# Editing a minibinder against ribosomal protein uS8

The target was small ribosomal subunit protein uS8 from Candidatus Woesebacteria.

Target sequence: MTNYPIGDFLTRIRNAALARRHEVVVDSTNLIRLSAKALERAGFVQDVKEAKGKLSLAICYRRKKPIMLGIKLISKPGLRIYASADDIEARRGPETLLISTPKGVLVSKEAIKQRTGGEVLAKIW

Starting binder sequence: SRRLRRELRRLDREFKALYGRFQQFMADGNRDKAELDRLEDELDAIMDRLAPVILDLSRIAKETGIADAEAQDAADHLLMRIAAMKHQMEEYAQ

Co-folded model of the target and the binder:
Amino acid sequence: MTNYPIGDFLTRIRNAALARRHEVVVDSTNLIRLSAKALERAGFVQDVKEAKGKLSLAICYRRKKPIMLGIKLISKPGLRIYASADDIEARRGPETLLISTPKGVLVSKEAIKQRTGGEVLAKIW
Amino acid sequence: SRRLRRELRRLDREFKALYGRFQQFMADGNRDKAELDRLEDELDAIMDRLAPVILDLSRIAKETGIADAEAQDAADHLLMRIAAMKHQMEEYAQ
């Protein structure tokens, strides 16, 4: 299936950051809204707003470079990837995971602190 | 697509050479701030040249409906390696 709104959303953010665009506007879903809020808490985006089924956000930059350098989708339709809190805590490297959990969408630090695992949507670096 | 793949291979080679210089810099115990700044500038230049390649691959896939998945994966991998090197440089510099 070609319909994967969360994947399209994350890819659009990556492309906007690489093109040095300031704003992304997409059709909102619950998962997209929660993911955008998690990215905002982590400092990758800002000014997340939602109105009339649309969600908008601004890309964060430092010294003319995006804070978020890249995104790789991990879970895909037909292949869901899960990680426990222990799995997430044991990771090494610069990337942050975006995880869909029963408590909402969390980034690595939040999932570790709350001791929850979930479906790994993407890794971000 | 042949042009984009060729540019990706060139950027990959340039990155490997730059990373090797950084590894030697660390192995020598060198802490010269000017040289670290030059290494970072060269890394940023590679990233700046990589960005339009990634964007062109995405645009062509959208326009034609046919993605060059291998090139897209290679470009994403190189971007991840650039990010990893930036992290290492920050840790080394304190």
């Amino acid at each position: 299936m070609t319909n994967y709104p969360i994947g399209d959303f994350l890819t659009r953010i990556r492309n906007a950051a690489l093109a040095r665009r300031h704003e992304v506007v997409v059709d909102s879903t619950n998962l997209i809204r929660l993911s955008a809020k998690a990215l905002e808490r982590a400092g990758f985006v800002q000014d997340v707003k939602e109105a009339k089924g649309k969600l908008s956000l601004a890309i964060c930059y430092r010294r003319k470079k995006p804070i978020m350098l890249g995104i790789k989708l991990i879970s895909k339709p037909g292949l869901r990837i899960y990680a426990s809190a222990d799995d997430i805590e044991a990771r090494r490297g610069p990337e942050t995971l975006l995880i869909s959990t029963p408590k909402g969408v969390l980034v690595s630090k939040e999932a570790i602190k709350q001791r929850t695992g979930g479906e790994v949507l993407a890794k971000i670096w | 697509s042949r042009r984009l793949r060729r540019e990706l291979r060139r950027l990959d080679r340039e990155f490997k050479a730059l990373y090797g210089r950084f590894q030697q810099f660390m192995a020598d115990g060198n802490r010269d701030k000017a040289e670290l700044d030059r290494l970072e500038d060269e890394l940023d230049a590679i990233m700046d040249r990589l960005a339009p390649v990634i964007l062109d691959l995405s645009r062509i896939a959208k326009e034609t409906g046919i993605a060059d998945a291998e090139a897209q994966d290679a470009a994403d991998h190189l971007l991840m390696r650039i990010a990893a090197m930036k992290h290492q440089m920050e840790e080394y510099a304190q």

All structures and outcomes here were computational predictions, and none was confirmed by experiment.

## Helix 2 and the surface around target L18

Step 1 made the binder edits A51→I and H87→N, and the result underperformed the starting design in silico. A51, on helix 2, had rested against target L18, while H87, on helix 3, had no consistent partner. The edited binder could not be placed reliably, so its contacts were unknown. Branched isoleucine may have needed more room than alanine's methyl group.

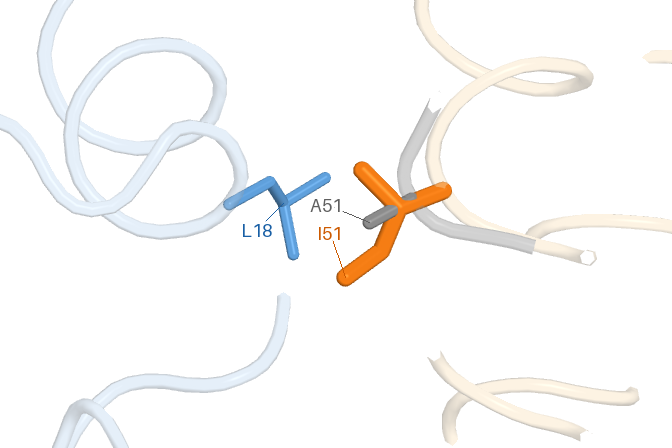
A51→I beside target L18, with the old side chain in gray, the new one in orange and the target in blue. These views use one predicted model apiece and draw its polar contacts as dashes; the text goes by what most predictions agree on, which may be fewer bonds.

Step 2, L55→D with K86→L, underperformed the running best, still the starting design, by a wide margin. Binder L55 had lain across target N15, L18 and A19, whereas K86 only grazed target L69. No dependable complex emerged. Putting a charge against that largely nonpolar patch was a plausible cause, though the edits were not separated.

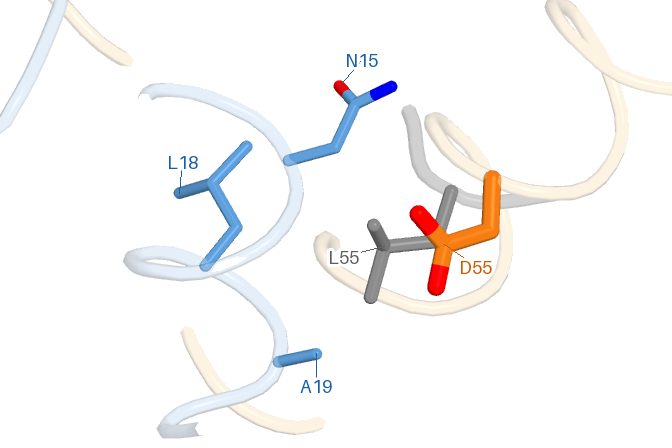
L55→D with target N15, L18 and A19.

Step 3 paired L55→W with D76→V and also underperformed badly. It placed a bulky ring where leucine had fitted, and removed the helix 3 carboxylate that had formed a salt bridge with target R14. With the new arrangement uncertain, either crowding or the missing charge could have been responsible.

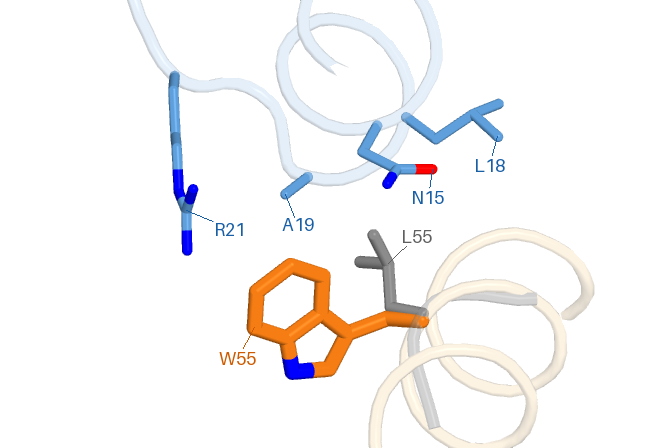
L55→W with target N15, L18, A19 and R21.

## Both helices and the surface around target L69 and W125

In step 4, D48→Q and L79→F left the design far below the running best. Binder D48 had formed salt bridges with target R20 and K65, and L79 had leaned on target L69. The prediction settled on no clear arrangement. Neutral glutamine cannot keep an ion pair, and phenylalanine may have been too large.

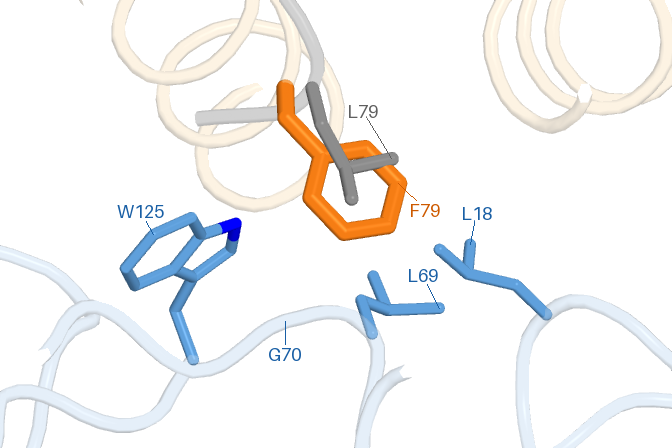
L79→F among target L18, L69, G70 and W125.

Step 5 tried S58→N with L79→I, which underperformed in silico. Binder S58 had hydrogen-bonded to target N15. Asparagine is also polar but reaches farther, and isoleucine branches closer to the backbone than leucine. Shape may therefore have mattered even with similar chemistry, but no trustworthy structure was available to check.

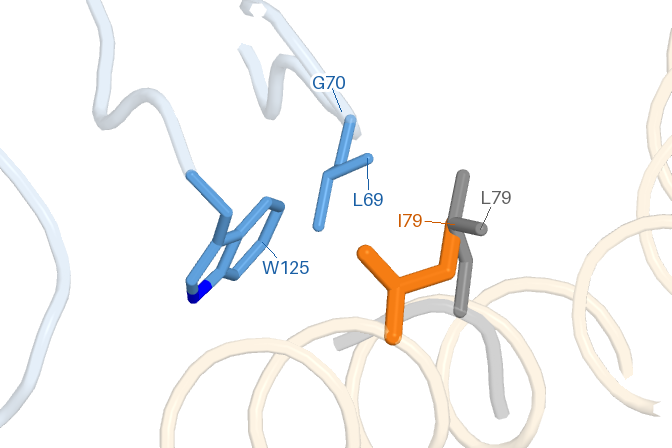
L79→I near target L69, G70 and W125.

Step 6, N30→P with M80→S, tied with the running best and was not kept. Binder loop position 30 had no lasting target contact either way. S80 still touched target W125, as methionine had, and added a hydrogen bond to target E95, while binder L79 also came against W125. A long nonpolar side chain thus seemed dispensable at position 80.

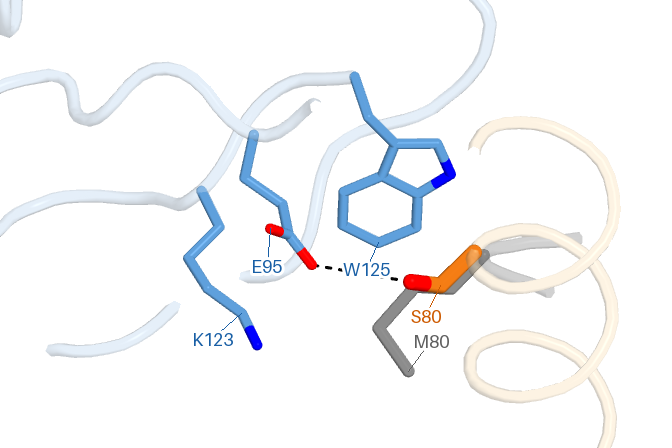
M80→S with target E95, K123 and W125.

With D76→W and M80→F, step 7 underperformed severely. The binder gave up the charge that had paired with target R14 and exchanged flexible methionine for a rigid ring beside target W125. Its placement became unreliable. Charge loss, shared with step 3, was one possible explanation, and added bulk was another.

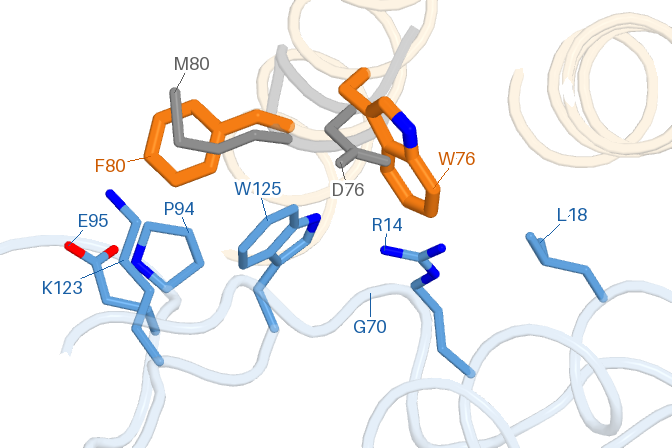
M80→F and D76→W amid target residues including R14, P94, E95 and W125.

Step 8 combined D48→E and A51→V, and the pair underperformed, again without a credible complex. Glutamate kept the charge that had engaged target R20 and K65 but carried it farther out, and valine enlarged the side chain facing target L18. Together with step 1, this hinted at limited room around binder position 51.

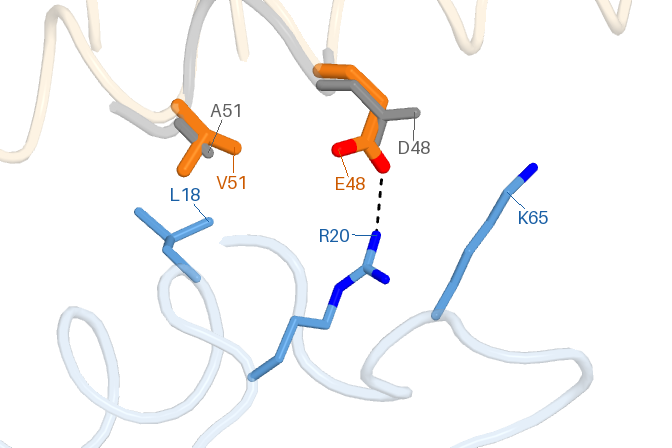
D48→E and A51→V with target L18, R20 and K65.

## Helix 3 along target P94 and W125

Step 9 introduced Q72→E and A84→Y and outperformed the starting design in silico. Binder position 72 had no regular partner before or after. Y84 preserved alanine's contact with target P94 and added a hydrogen bond to target E95. Tyrosine suits such a site, with a ring for proline and a hydroxyl for the carboxylate, though its share of the gain was not isolated. Both edits entered the running best.

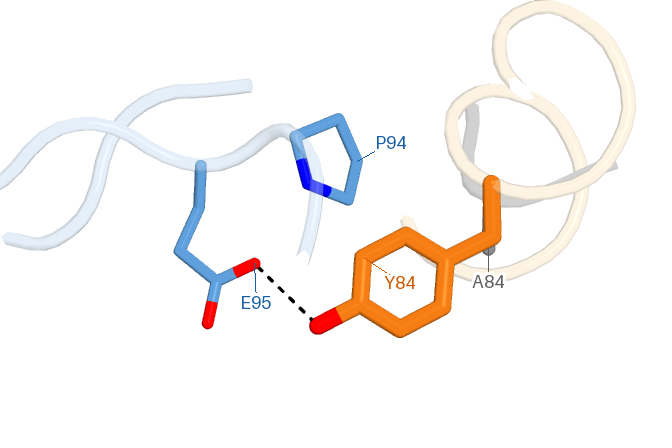
A84→Y beside target P94 and E95.

Step 10, G65→A with L79→E, greatly underperformed this new running best. Binder loop position 65 stayed out of the interface. L79, whose backbone had been hydrogen-bonding to target W125, gave way to a glutamate that paired with target R14 and touched G70 and W125. Binder D76 gained a salt bridge to target K72, but binder M47 lost target L69. The cost of partly burying a charge may have outweighed the new ion pairs.

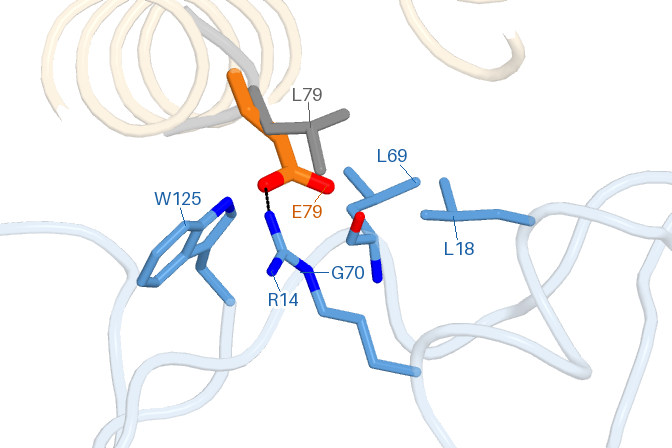
L79→E among target R14, L18, L69, G70 and W125.

## The target's N15 helix and the surrounding loops

Step 11 made S58→L alone, and it underperformed. Serine's hydrogen bond to target N15 disappeared, and leucine only brushed target R14 and N15. This single edit suggested that binder position 58 benefited from a well-placed polar group, which extra hydrocarbon could not replace.

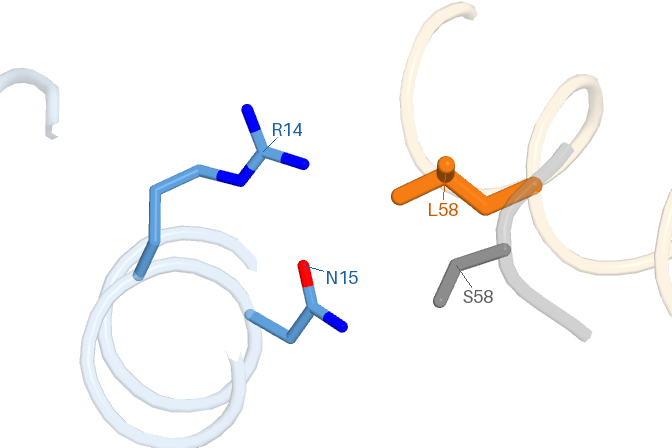
S58→L beside target R14 and N15.

Step 12, H87→R, made no appreciable difference and was dropped. In the running best, binder H87 lay against target P94, and arginine did likewise. The backbone hydrogen bond from binder L79 to target W125 vanished without an evident penalty.

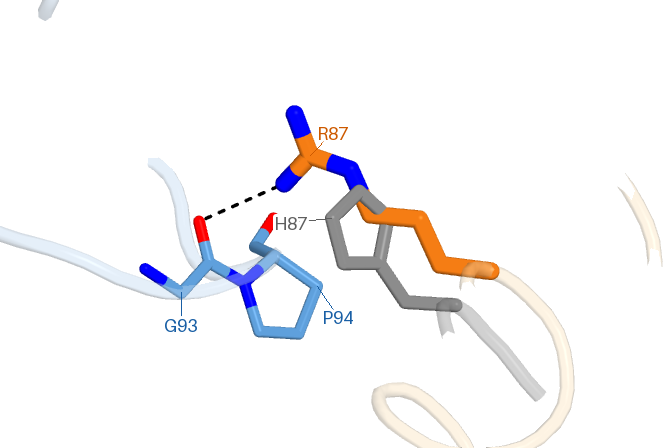
H87→R near target G93 and P94.

L55→M and E90→L, in step 13, underperformed heavily in silico. Methionine held none of leucine's contacts with target N15, L18 and A19, and binder S58 lost its hydrogen bond to N15. On helix 3, the salt bridge from E90 to target R62 became a glancing touch. Separate parts of the interface had loosened in the model, so neither edit could take all the blame.

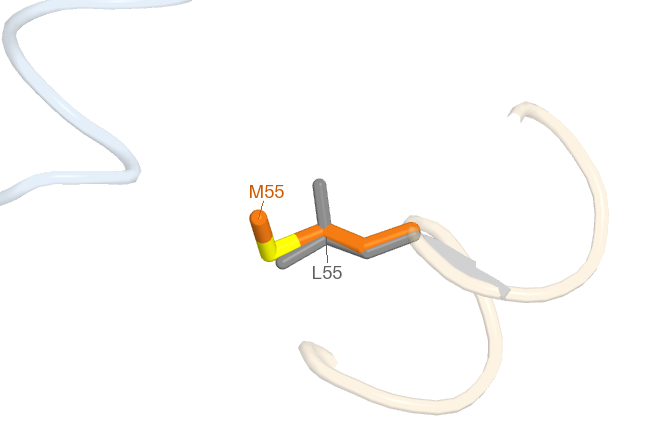
L55→M, with the old binder laid onto the new pose and no target residue close enough to draw.

Step 14 brought D44→L and L55→A and fell far short of the running best. Binder D44 had sat against target K65, in a basic loop that would seem a poor match for leucine. Alanine at position 55 probably covered too little of the patch around target L18. The complex was too uncertain to confirm either idea.

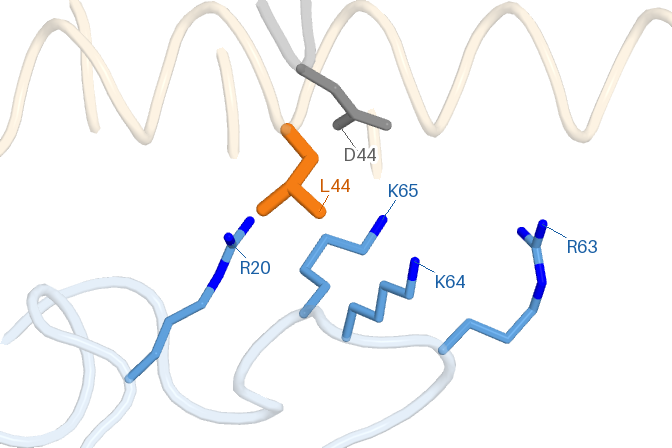
D44→L with target R20, R63, K64 and K65.

## From target R14 across to W125

Step 15, L79→Y with Y84→F, also underperformed by a large margin. It set a big ring at the binder position beside target W125 and removed the hydroxyl from Y84, which had hydrogen-bonded to target E95. No convincing placement was found. Crowding at position 79 would agree with step 4, although the lost hydroxyl could have contributed.

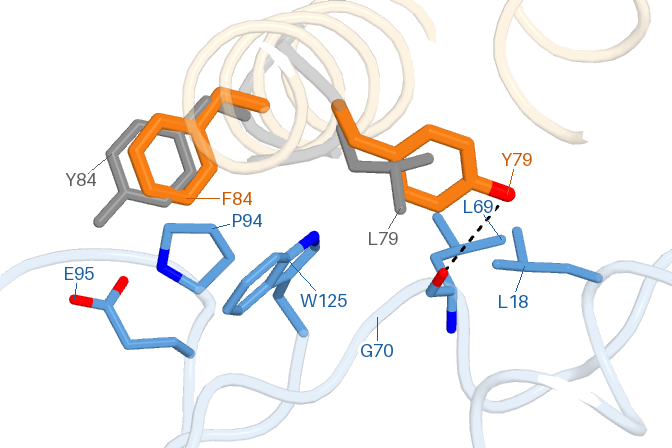
L79→Y and Y84→F with target L18, L69, G70, P94, E95 and W125.

In step 16, S58→D and K86→Y together outperformed the running best in silico, and both were carried forward. D58 kept the hydrogen bond to target N15 and added a salt bridge to R14. Y86 settled against target K65 and L69, where lysine had scarcely reached L69. Binder E40 gained a salt bridge to K65, while the binder lost its D44 packing against K65, its M47 contact with L69 and its L79 backbone bond to target W125. Charge pairing, broader aromatic contact or both could explain the gain.

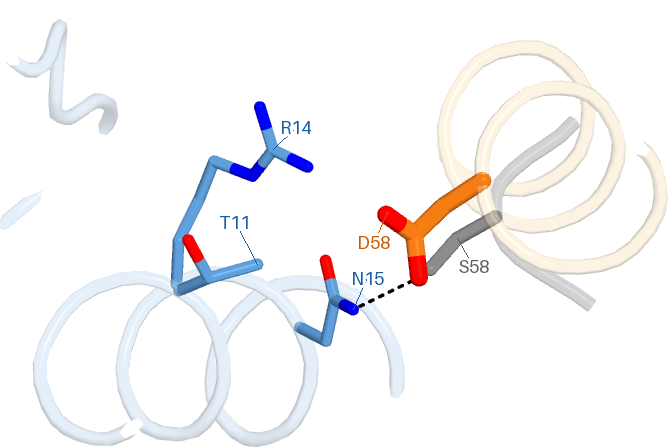
S58→D with target T11, R14 and N15.

Step 17 made the single edit L79→S, which outperformed by a wide margin and became the running best. Leucine had rested on target L69, whereas serine hydrogen-bonded to target W125. Binder M47 regained L69, although binder E40 and D44 lost salt bridges to target K65. A small polar residue may have let the helices seat better, which would fit the poorer results of designs with the larger F, I, E and Y here.

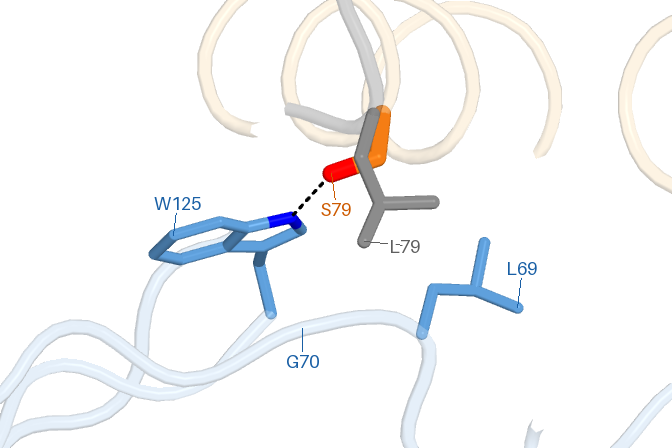
L79→S near target L69, G70 and W125.

## The target's basic loop from R62 to K65

Step 18, D41→I, came out level with the running best and was not retained. Isoleucine gave up the salt bridge to target K64 and found no stable partner. Binder E40 meanwhile paired with target K65, so a neighbouring acid may have compensated.

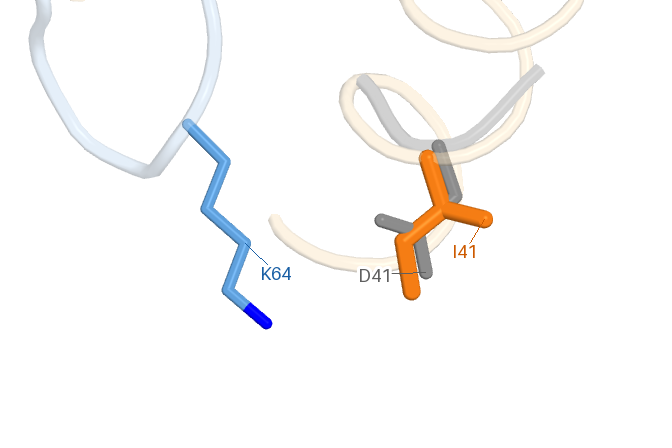
D41→I beside target K64.

Step 19 joined A74→F with E90→D and performed about equally, leaving the running best unchanged. Binder position 74 did not engage the target in either form. D90 maintained the salt bridge to target R62, suggesting that a shorter acid could serve there.

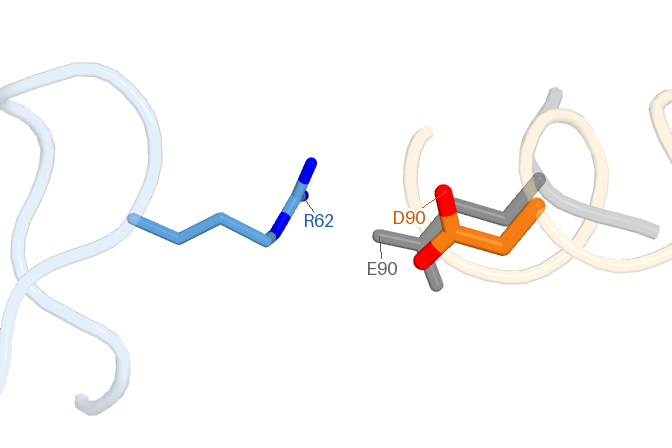
E90→D beside target R62.

## The whole interface

The best design came from step 17 and carried S58→D, Q72→E, L79→S, A84→Y and K86→Y. It far outperformed the start in silico, and its interface was predicted with confidence.

Final binder sequence: SRRLRRELRRLDREFKALYGRFQQFMADGNRDKAELDRLEDELDAIMDRLAPVILDLDRIAKETGIADAEAEDAADHLSMRIAYMYHQMEEYAQ

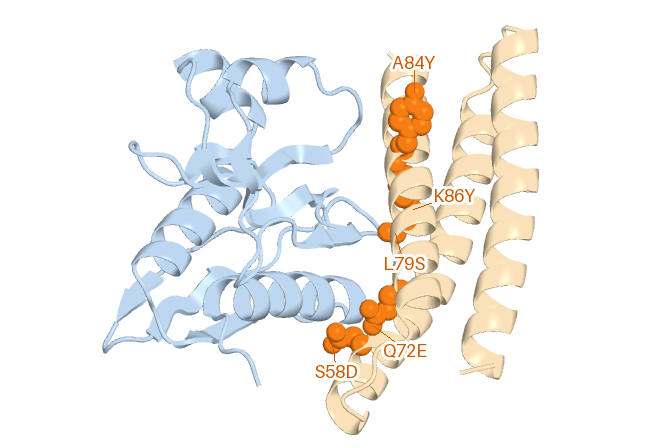
The final complex, with the target in pale blue, the binder in pale orange and side chains that differ from the start as orange spheres.

On binder helix 2, the predictions favored a nonpolar centre, with A51, I54 and L55 against target L18 and M47 against target L69. Every design that enlarged A51 or replaced L55 underperformed, although each carried a second edit. At binder position 58, the favored design had an aspartate able to engage both target R14 and N15.

On helix 3, the clearest preference was for small, polar serine at position 79, hydrogen-bonded to target W125, with binder D76, M80 and A83 around the same tryptophan. Tyrosines at binder positions 84 and 86 covered target P94 and L69, each having arrived as half of a favorable pair.

Around this centre, the predictions favored acids facing the target's basic residues: binder E40, D41, D44 and E90 along the target's R62 to K64 stretch, binder D48 at target R20, and binder D73 at target K72. Binder positions 41 and 87 tolerated change, as did 80 with serine and 90 with aspartate. The predictions argued against bulk or negative charge at 79, leucine at 58 and, on the evidence of paired edits only, disturbing 51 or 55 or removing the acids at 44, 48, 76 and 90.